# Antibody substitutions against an Actinomycetes monooxygenase family protein

The target is an antibiotic biosynthesis monooxygenase family protein from Actinomycetes.

Target sequence: MRRRVVDEEEMPVVVFVNKLILTGSPEELEAAYAEVAEFMLTQPGLVRFQFVRSLEHPEVYFNIAEWEDKESLDRSLADPEFHARVSRVFPLIKGDPHVTTVIQRGAPAQV

Starting antibody Fv, numbered sequentially along each chain: VH: QVQLQQPGAELVKPGASVKLSCKASGYISEFDKIHWVKQRPGHGLEWIGEINPSSGITNYNEKIQKKATLTADKSSSTAFMQLSSLTSEDSAVYYCARNTFFQYLDVWGAGTTVTVSS VL: DILLTQSPAILSVSPGERVSFSCRASQSVYRQLHWYQQRTNGSPRLLIKYANQLESGIPSRFSGSGSGTDFTLSINSVESEDIANYYCQQFLALPLTFGSGTKLEIK

In silico complex, binder last:
């Protein structure tokens, strides 16, 4: 059973989802992405992220990042340091970024 | 297709201000930024700054004397650049251009020619 | 700021000739280097993105190469409609910067 809680950092407001289709070297992409992630991990409002790779389609990656609010995401995306680091990723991929809201969240209950 | 529409010309007096517009038609994503670029006659291209119209967040070329203030109106899909305290050195063509999330200027306006004349 | 140096200032060639434009960056910009064409009384037009990726709708006679500090734009068979100024532009760091341009003339 989910109930309203006072602790709001447990409920991310926005989720940034970007599908990346690799057009270059996977090793180069993963190295360049690590530099972006290093910056993003310092940003106020980032809750967590996962940079994941499709098992069946190894040219396909996703970045799934949970943020406390849209304002924190927007500020981080506009930062000149993000600009400089992410610019090394963009030649290696075709991407499809989306800012989303959480419609449903769940976890299995213990039996 | 995205298009950027700019007025063709502005004639202004020294010391005055002018507000240039850049109206987008077609789809502009929340990741897109509008850039402003100055070109004086016989000179190259000089970046002034950028604004994300969705968030209102700006970045400016701080190496150049700051004469520009960038704003945007989300409801009209229009970005603005106000130039203040105009001198003859501000006579130029001013372009707006759009970058996508992926950082290249793929759409350019036709430019507004600003003439500062006493 | 990242300085981009273009050479030569003017290229004068006959129709059908191959031509190359040079751009050098004051520090590595990796592949974050774009090329634009500007015809007389026109606005800039994106030709090549990320050093070597042809923009949609641009003729295949245009190509780009290089990474790091040295970049080349090429036209393998120049046509009269290619009379223009050509600019390189780096997108690695703010402020964004452009090269001084190379003017292409057709004899």
């Amino acid at each position: 059973m989910r109930r309203r809680v006072v602790d709001e950092e447990e409920m991310p407001v926005v989720v940034f989802v970007n599908k990346l289709i690799l057009t270059g070297s996977p090793e180069e992409l993963e190295a360049a992405y690590a530099e972006v992630a290093e910056f993003m991990l310092t940003q106020p409002g980032l809750v967590r992220f996962q940079f994941v790779r499709s098992l069946e389609h190894p040219e396909v990656y996703f970045n799934i990042a949970e943020w406390e609010d849209k304002e924190s995401l927007d500020r981080s995306l506009a930062d000149p340091e993000f600009h400089a680091r992410v610019s090394r990723v963009f030649p290696l991929i075709k991407g499809d970024p989306h800012v989303t809201t959480v419609i449903q969240r769940g976890a299995p209950a213990q039996v | 297709q995205v298009q950027l529409q700019q007025p063709g010309a502005e004639l202004v007096k020294p010391g005055a201000s002018v507000k240039l517009s850049c109206k987008a038609s077609g789809y502009i994503s929340e990741f897109d930024k509008i850039h402003w670029v100055k070109q004086r006659p016989g000179h190259g291209l000089e970046w002034i700054g950028e604004i994300n119209p969705s968030s209102g967040i700006t970045n400016y070329n701080e190496k150049i004397q700051k004469k520009a203030t960038l704003t945007a109106d989300k409801s009209s899909s229009t970005a603005f650049m106000q130039l203040s305290s105009l001198t003859s050195e501000d006579s130029a063509v001013y372009y707006c251009a759009r970058n996508t999330f992926f950082q290249y200027l793929d759409v350019w306006g036709a430019g507004t020619t600003v003439t500062v004349s006493s | 700021d990242i300085l981009l140096t273009q050479s030569p200032a003017i290229l004068s060639v006959s129709p059908g000739e191959r031509v190359s434009f040079s751009c050098r960056a004051s520090q590595s910009v990796y592949r974050q280097l774009h090329w634009y064409q500007q015809r007389t009384n026109g606005s800039p037009r994106l030709l090549i993105k990320y050093a070597n990726q042809l923009e949609s709708g641009i003729p295949s006679r245009f190509s780009g190469s290089g990474s790091g500090t040295d970049f080349t734009l090429s036209i393998n068979s120049v046509e009269s409609e290619d009379i223009a100024n050509y600019y390189c532009q780096q997108f690695l760091a703010l402020p964004l910067t452009f090269g001084s341009g190379t003017k292409l003339e057709i004899k």

All structures and binding effects here are computed, not measured.

## CDR-H3 and the light-chain loops

In the starting design, our reference, VH Phe101 nestles against target Phe16, Leu77, Phe82, Phe90 and Pro97, while VL Arg31 forms a salt bridge with target Glu28. After VH Phe101Gly/VL Arg31Trp, how well does the antibody bind?

Prediction: Probably far less well, and no reliable pose emerges. Glycine may leave a hydrophobic cavity, or tryptophan may crowd the edge.

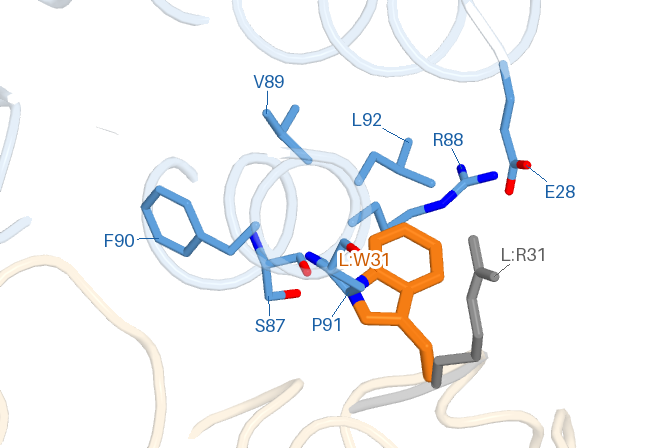
VL Arg31Trp near target Glu28 and Pro91, overlaid on the reference pose, with the old side chain gray, the new one orange and target residues blue. Dashes in these pictures mark polar contacts in a single prediction; some don't hold up in repeat predictions, and the text doesn't count them.

VL Tyr50 rests on target Phe90 and Pro91. Does binding improve with VL Arg31His/Tyr50Lys, which also replaces Glu28's partner?

Prediction: No, it gets much worse. His31 trades the salt bridge for contact with Pro91, and Lys50 keeps the tyrosine's neighbors. A charge may be unwelcome on that nonpolar patch.

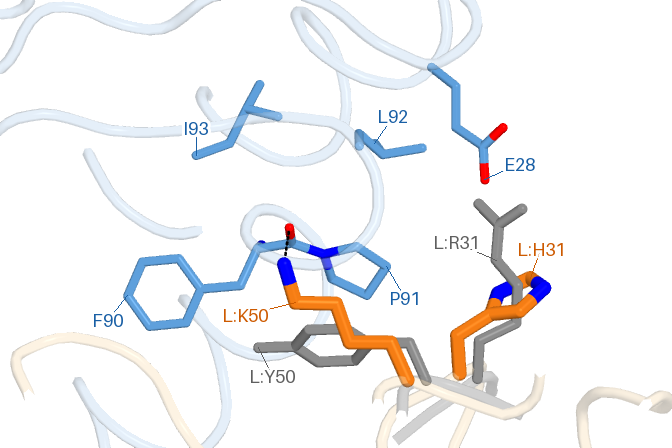
VL Arg31His/Tyr50Lys beside target Glu28, Phe90 and Pro91.

VL Tyr30 leans on target Arg88. Would you expect VL Tyr30Trp/Tyr50Gly, which also changes the residue over Phe90 and Pro91, to loosen the hold?

Prediction: Yes, greatly, leaving no trustworthy pose. Added bulk at 30 and lost packing at 50 are both plausible causes.

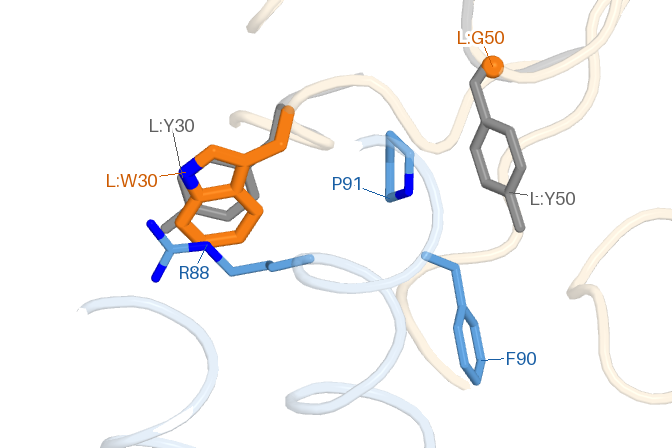
VL Tyr30Trp/Tyr50Gly near target Arg88, Phe90 and Pro91, overlaid on the reference pose.

## CDR-H1 and the central contacts

VH Glu30 makes a salt bridge with target Lys70 and touches Val99. If we swap in VH Glu30Trp/VL Tyr50Gly, does the antibody hold on differently?

Prediction: Yes, it loses some hold. Trp30 touches both target residues without pairing charges, and Gly50 makes no lasting contact. Both candidates with Gly50 suffer, suggesting that this position needs a side chain.

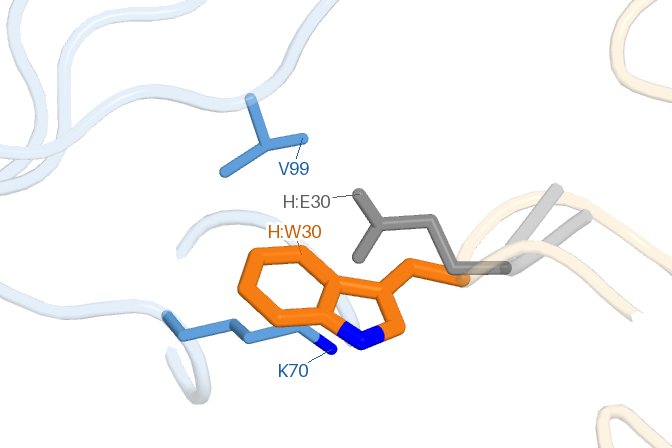
VH Glu30Trp beside target Lys70 and Val99.

VH Gln103 hydrogen-bonds to the backbone and side chain of target His83 and touches Ser87 and Phe90. Does VH Glu30Leu/Gln103Ser, which also replaces Lys70's partner, tighten or loosen the complex?

Prediction: Neither. Leu30 lies against Lys70 and Val99, Ser103 retains only Phe90, and VH Phe102 gains target Ile93. The lost salt bridge and hydrogen bonds seem dispensable here, perhaps offset by new packing.

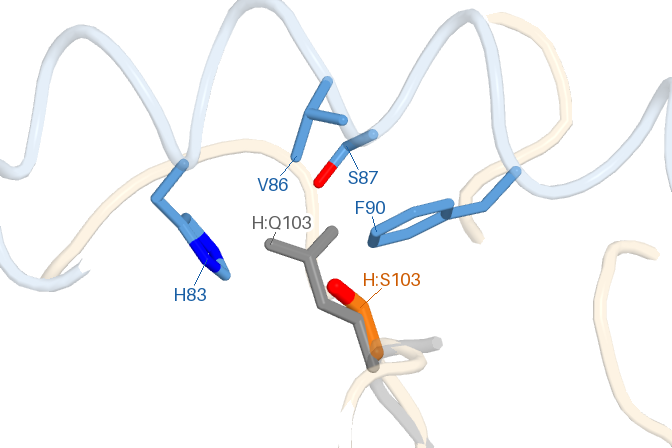
VH Gln103Ser near target His83, Ser87 and Phe90.

VH Phe31 contacts target Phe16, Leu77, Pro97, His98 and Val99, while VL Leu92 grazes His83, Ala84 and Ser87. How well does VH Phe31Ser/VL Leu92Ile bind?

Prediction: Probably about as well as before. Ser31 has no stable contact, while Ile92 settles against Ser87 and VH Glu30 adds packing on Lys70. Either these gains compensate, or the ring matters less than its contacts suggest.

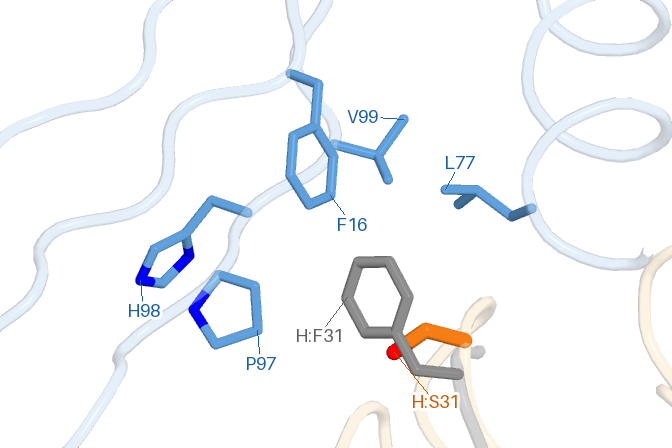
VH Phe31Ser near target Phe16, Leu77, Pro97 and Val99.

## CDR-H2, CDR-H3 and their neighbors

VH Ser55 touches target Asp74, and VH Asn59 hydrogen-bonds to the backbone of target Ala78. Is binding better with VH Ser55Tyr/Asn59Phe?

Prediction: No, worse. Tyr55 only brushes target Lys70, Phe59 finds no steady partner, and VH Gln103 loses its bond to the His83 backbone. Phenylalanine's side chain cannot hydrogen-bond, and the two rings may shift the docking.

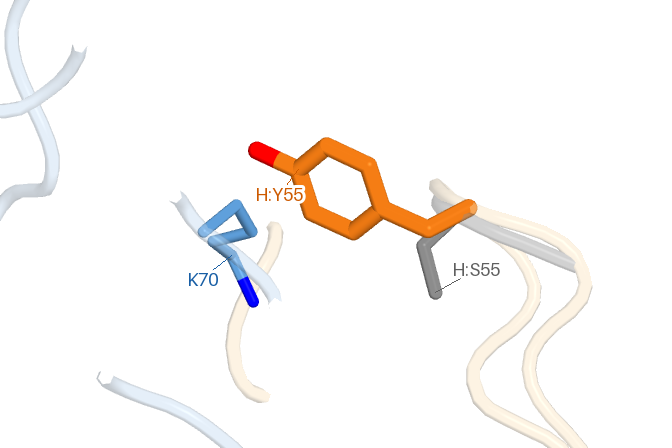
VH Ser55Tyr near target Lys70, with the reference overlaid on the new pose.

VH Phe102 covers target Phe90, Gly95 and Pro97. Would VH Ser55Thr/Phe102Tyr, which also changes the contact with Asp74, loosen the hold?

Prediction: No, it is essentially unchanged. Thr55 stays on Asp74. Tyr102 exchanges Pro97 for Lys94 and hydrogen-bonds to the Gly95 backbone. VH Glu30 comes close to the like-charged Asp74, possibly cancelling a gain.

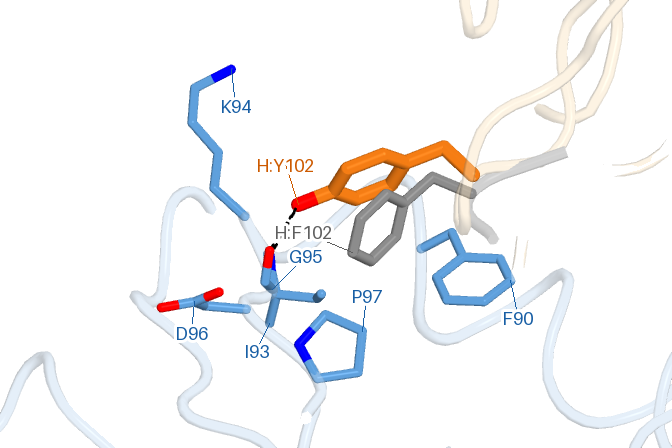
VH Phe102Tyr beside target Phe90, Lys94, Gly95 and Pro97.

VH Leu105 has no regular target contact, whereas Gln103 bonds to target His83. Does VH Gln103Met/Leu105Ile hold on any differently?

Prediction: Yes, far more weakly. Met103 contacts target Phe82, His83, Val86 and Phe90, while Ile105 stays clear. The hydrogen bonds from 103 vanish, as do those from VH Asn59 and VL Gln32 to the target backbone. Since serine is tolerated at 103, methionine's bulk or a loop distorted by Ile105 may be responsible.

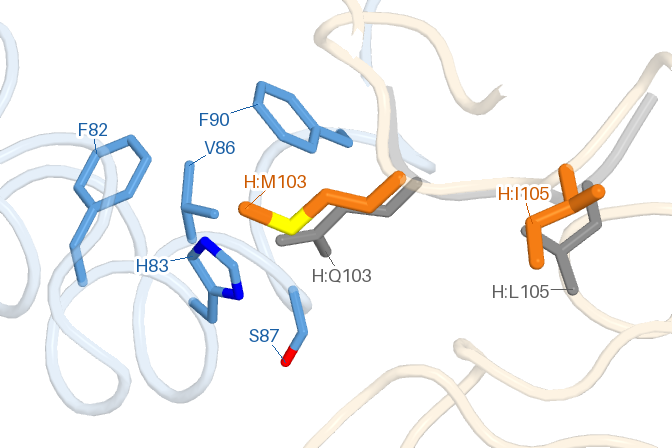
VH Gln103Met/Leu105Ile near target Phe82, His83, Val86 and Phe90.

VH Phe101 sits in the target's hydrophobic cluster, and VL Tyr50 covers target Phe90 and Pro91. Does VH Phe101Leu/VL Tyr50Asn tighten or loosen the complex?

Prediction: Neither, appreciably. Leu101 touches Phe90, Gly95 and Pro97, and Asn50 keeps Pro91, though VL Gln32 loses its bond to target Ser87. Smaller, uncharged side chains appear sufficient at both positions.

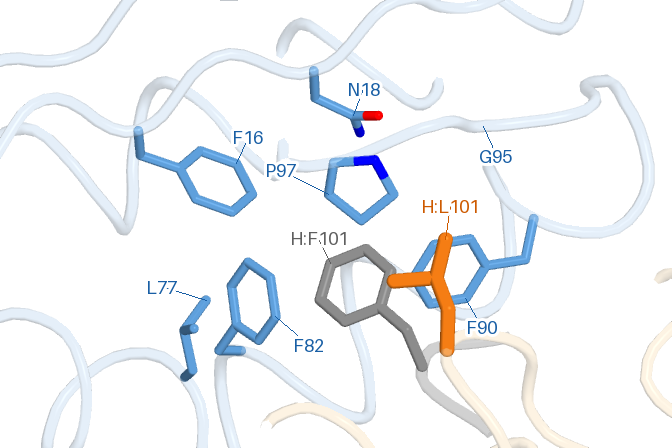
VH Phe101Leu among target Phe16, Leu77, Phe90 and Pro97.

## CDR-L1 and CDR-H2

VL Tyr30 and Arg31 meet target Arg88 and Glu28, respectively. After VL Tyr30Met/Arg31Ile, how well does the antibody bind?

Prediction: Probably much less well, with no dependable pose. Losing the ring at 30 or placing a branched hydrophobe near Glu28 could explain it.

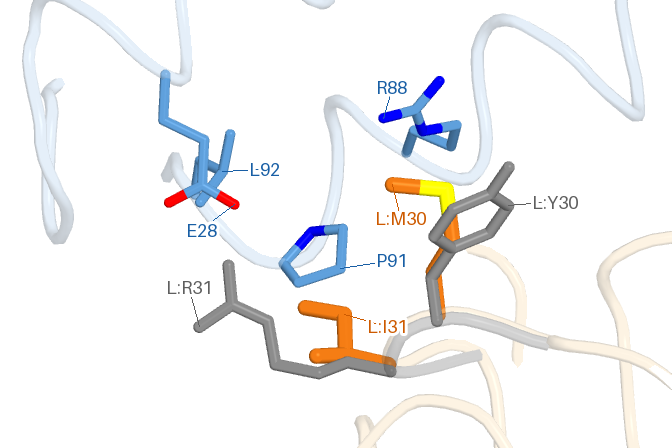
VL Tyr30Met/Arg31Ile near target Glu28 and Arg88, overlaid on the reference pose.

VH Pro53 makes no consistent target contact, while VL Arg31 pairs with target Glu28. Does binding improve with VH Pro53Leu/VL Arg31Lys?

Prediction: Yes, and this candidate becomes the reference. Leu53 stays off the target, and Lys31 gives up the salt bridge to lie against Pro91. Histidine does likewise in a weaker candidate, so these contacts do not explain the gain. Retaining a positive charge or freeing CDR-H2 from proline might.

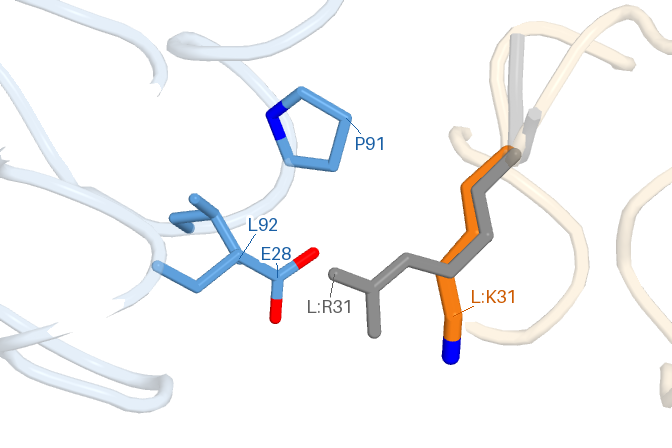
VL Arg31Lys beside target Glu28 and Pro91.

VH Lys33 skims target Leu77 and Ala78, and VH Ile57 rests against Asp74, Arg75 and Ala78. Would you expect VH Lys33Tyr/Ile57Asp to loosen the hold?

Prediction: Yes, sharply. Both new residues hardly reach the target, VH Asn59 loses its hydrogen bond, and VL Leu94 leaves target Pro80 and His83. Asp57 may be repelled by Asp74, though Tyr33 could contribute.

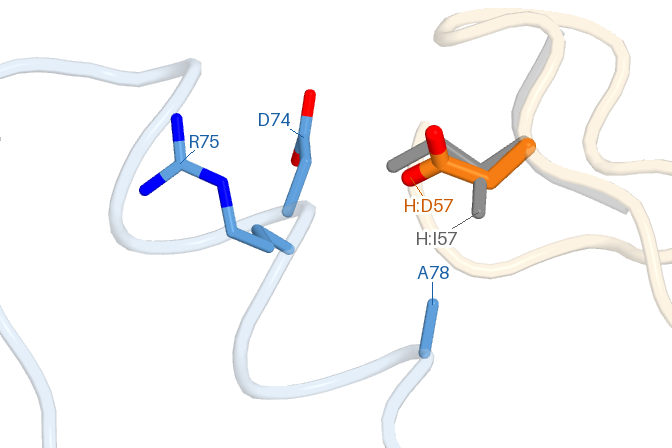
VH Ile57Asp near target Asp74, Arg75 and Ala78.

VL Gln32 hydrogen-bonds to the backbone of target Ser87, and VH Ser55 touches target Asp74. With VH Ser55Gly/VL Gln32Arg, does the hold change?

Prediction: Yes, it weakens drastically, and the pose is uncertain. Arginine may be too long here or clash in charge with target Arg88, while glycine may make CDR-H2 too flexible.

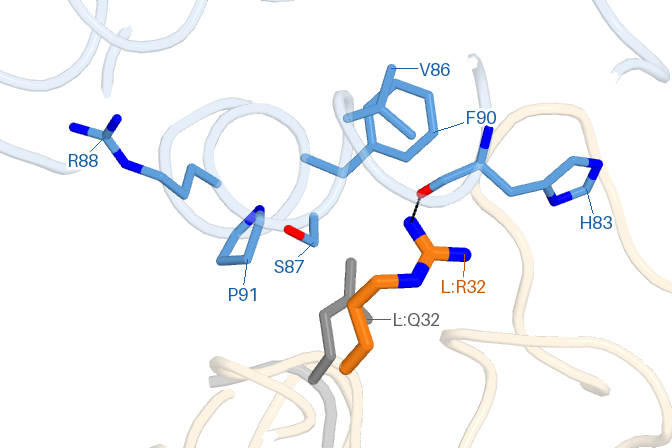
VL Gln32Arg near target Ser87, Arg88 and Pro91.

VH Asn52 has no persistent target contact, and VL Tyr30 lies against target Arg88. Does VH Asn52Phe/VL Tyr30Phe tighten or loosen the complex?

Prediction: It tightens it, and both substitutions join the reference. Phe52 reaches target Ala78, while Phe30 keeps Arg88 and adds Pro91. Extra nonpolar packing is a likely reason, though neither substitution is tested alone.

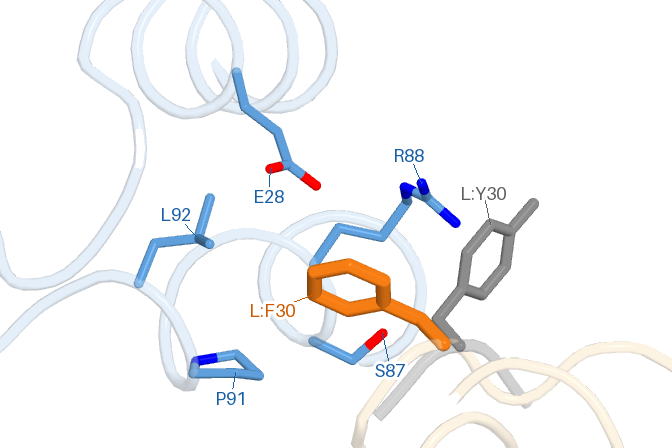
VL Tyr30Phe beside target Arg88 and Pro91.

## The CDR3 loops

VH Asn99 makes no sustained target contact, while VL Leu94 touches target Pro80 and His83. How well does VH Asn99Thr/VL Leu94Phe bind?

Prediction: Probably better, and both substitutions are kept. Phe94 has the same partners, Thr99 remains off the target, and VH Phe101 regains target Phe82, a contact lost with VH Pro53Leu/VL Arg31Lys. A flat ring may suit proline and histidine better, or threonine may steady CDR-H3.

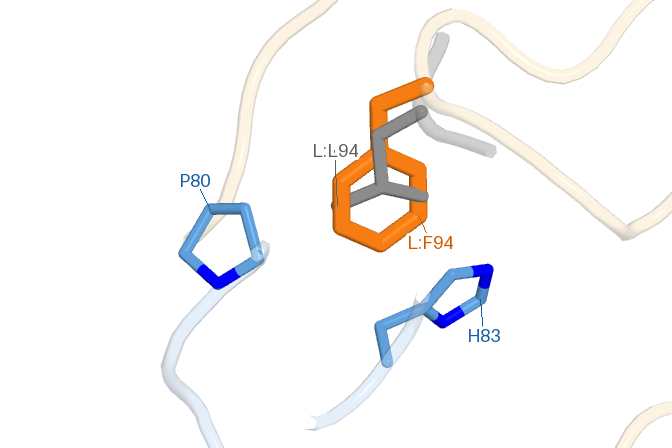
VL Leu94Phe against target Pro80 and His83.

## What the target wants

The best design combines VH Asn52Phe/Pro53Leu/Asn99Thr with VL Tyr30Phe/Arg31Lys/Leu94Phe. It has a confidently modelled interface and is predicted to bind far better than the start.

Final sequence: VH: QVQLQQPGAELVKPGASVKLSCKASGYISEFDKIHWVKQRPGHGLEWIGEIFLSSGITNYNEKIQKKATLTADKSSSTAFMQLSSLTSEDSAVYYCARTTFFQYLDVWGAGTTVTVSS VL: DILLTQSPAILSVSPGERVSFSCRASQSVFKQLHWYQQRTNGSPRLLIKYANQLESGIPSRFSGSGSGTDFTLSINSVESEDIANYYCQQFLAFPLTFGSGTKLEIK

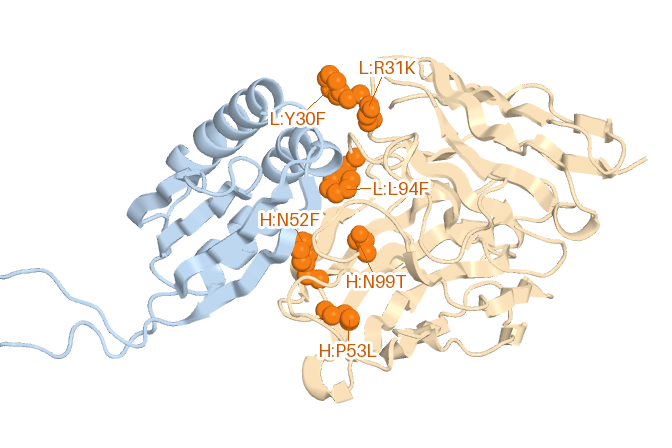
The whole final complex, with the target pale blue, the antibody pale orange and substituted side chains as orange spheres.

Because substitutions come in pairs, individual preferences remain inferences. At the center, the predictions favor hydrophobic side chains around target Phe90 and Pro97: phenylalanine or leucine at VH 101, and phenylalanine or tyrosine at VH 102. Nearby, they favor polar glutamine or serine at VH 103 and an uncharged tyrosine or asparagine at VL 50.

Around that center, they favor phenylalanine at VH 52, VL 30 and VL 94, facing target Ala78, Arg88 and Pro80 respectively, along with lysine at VL 31, isoleucine at VH 57 and serine or threonine at VH 55. VH Asn59 and VL Gln32 are worth keeping for their bonds to the target backbone. Neither starting salt bridge appears essential, nor does VH Phe31.

The predictions argue against glycine at VH 101 or VL 50, an acid facing target Asp74, lysine at VL 50, arginine at VL 32, methionine at VH 103, and tryptophan at VL 30 or 31.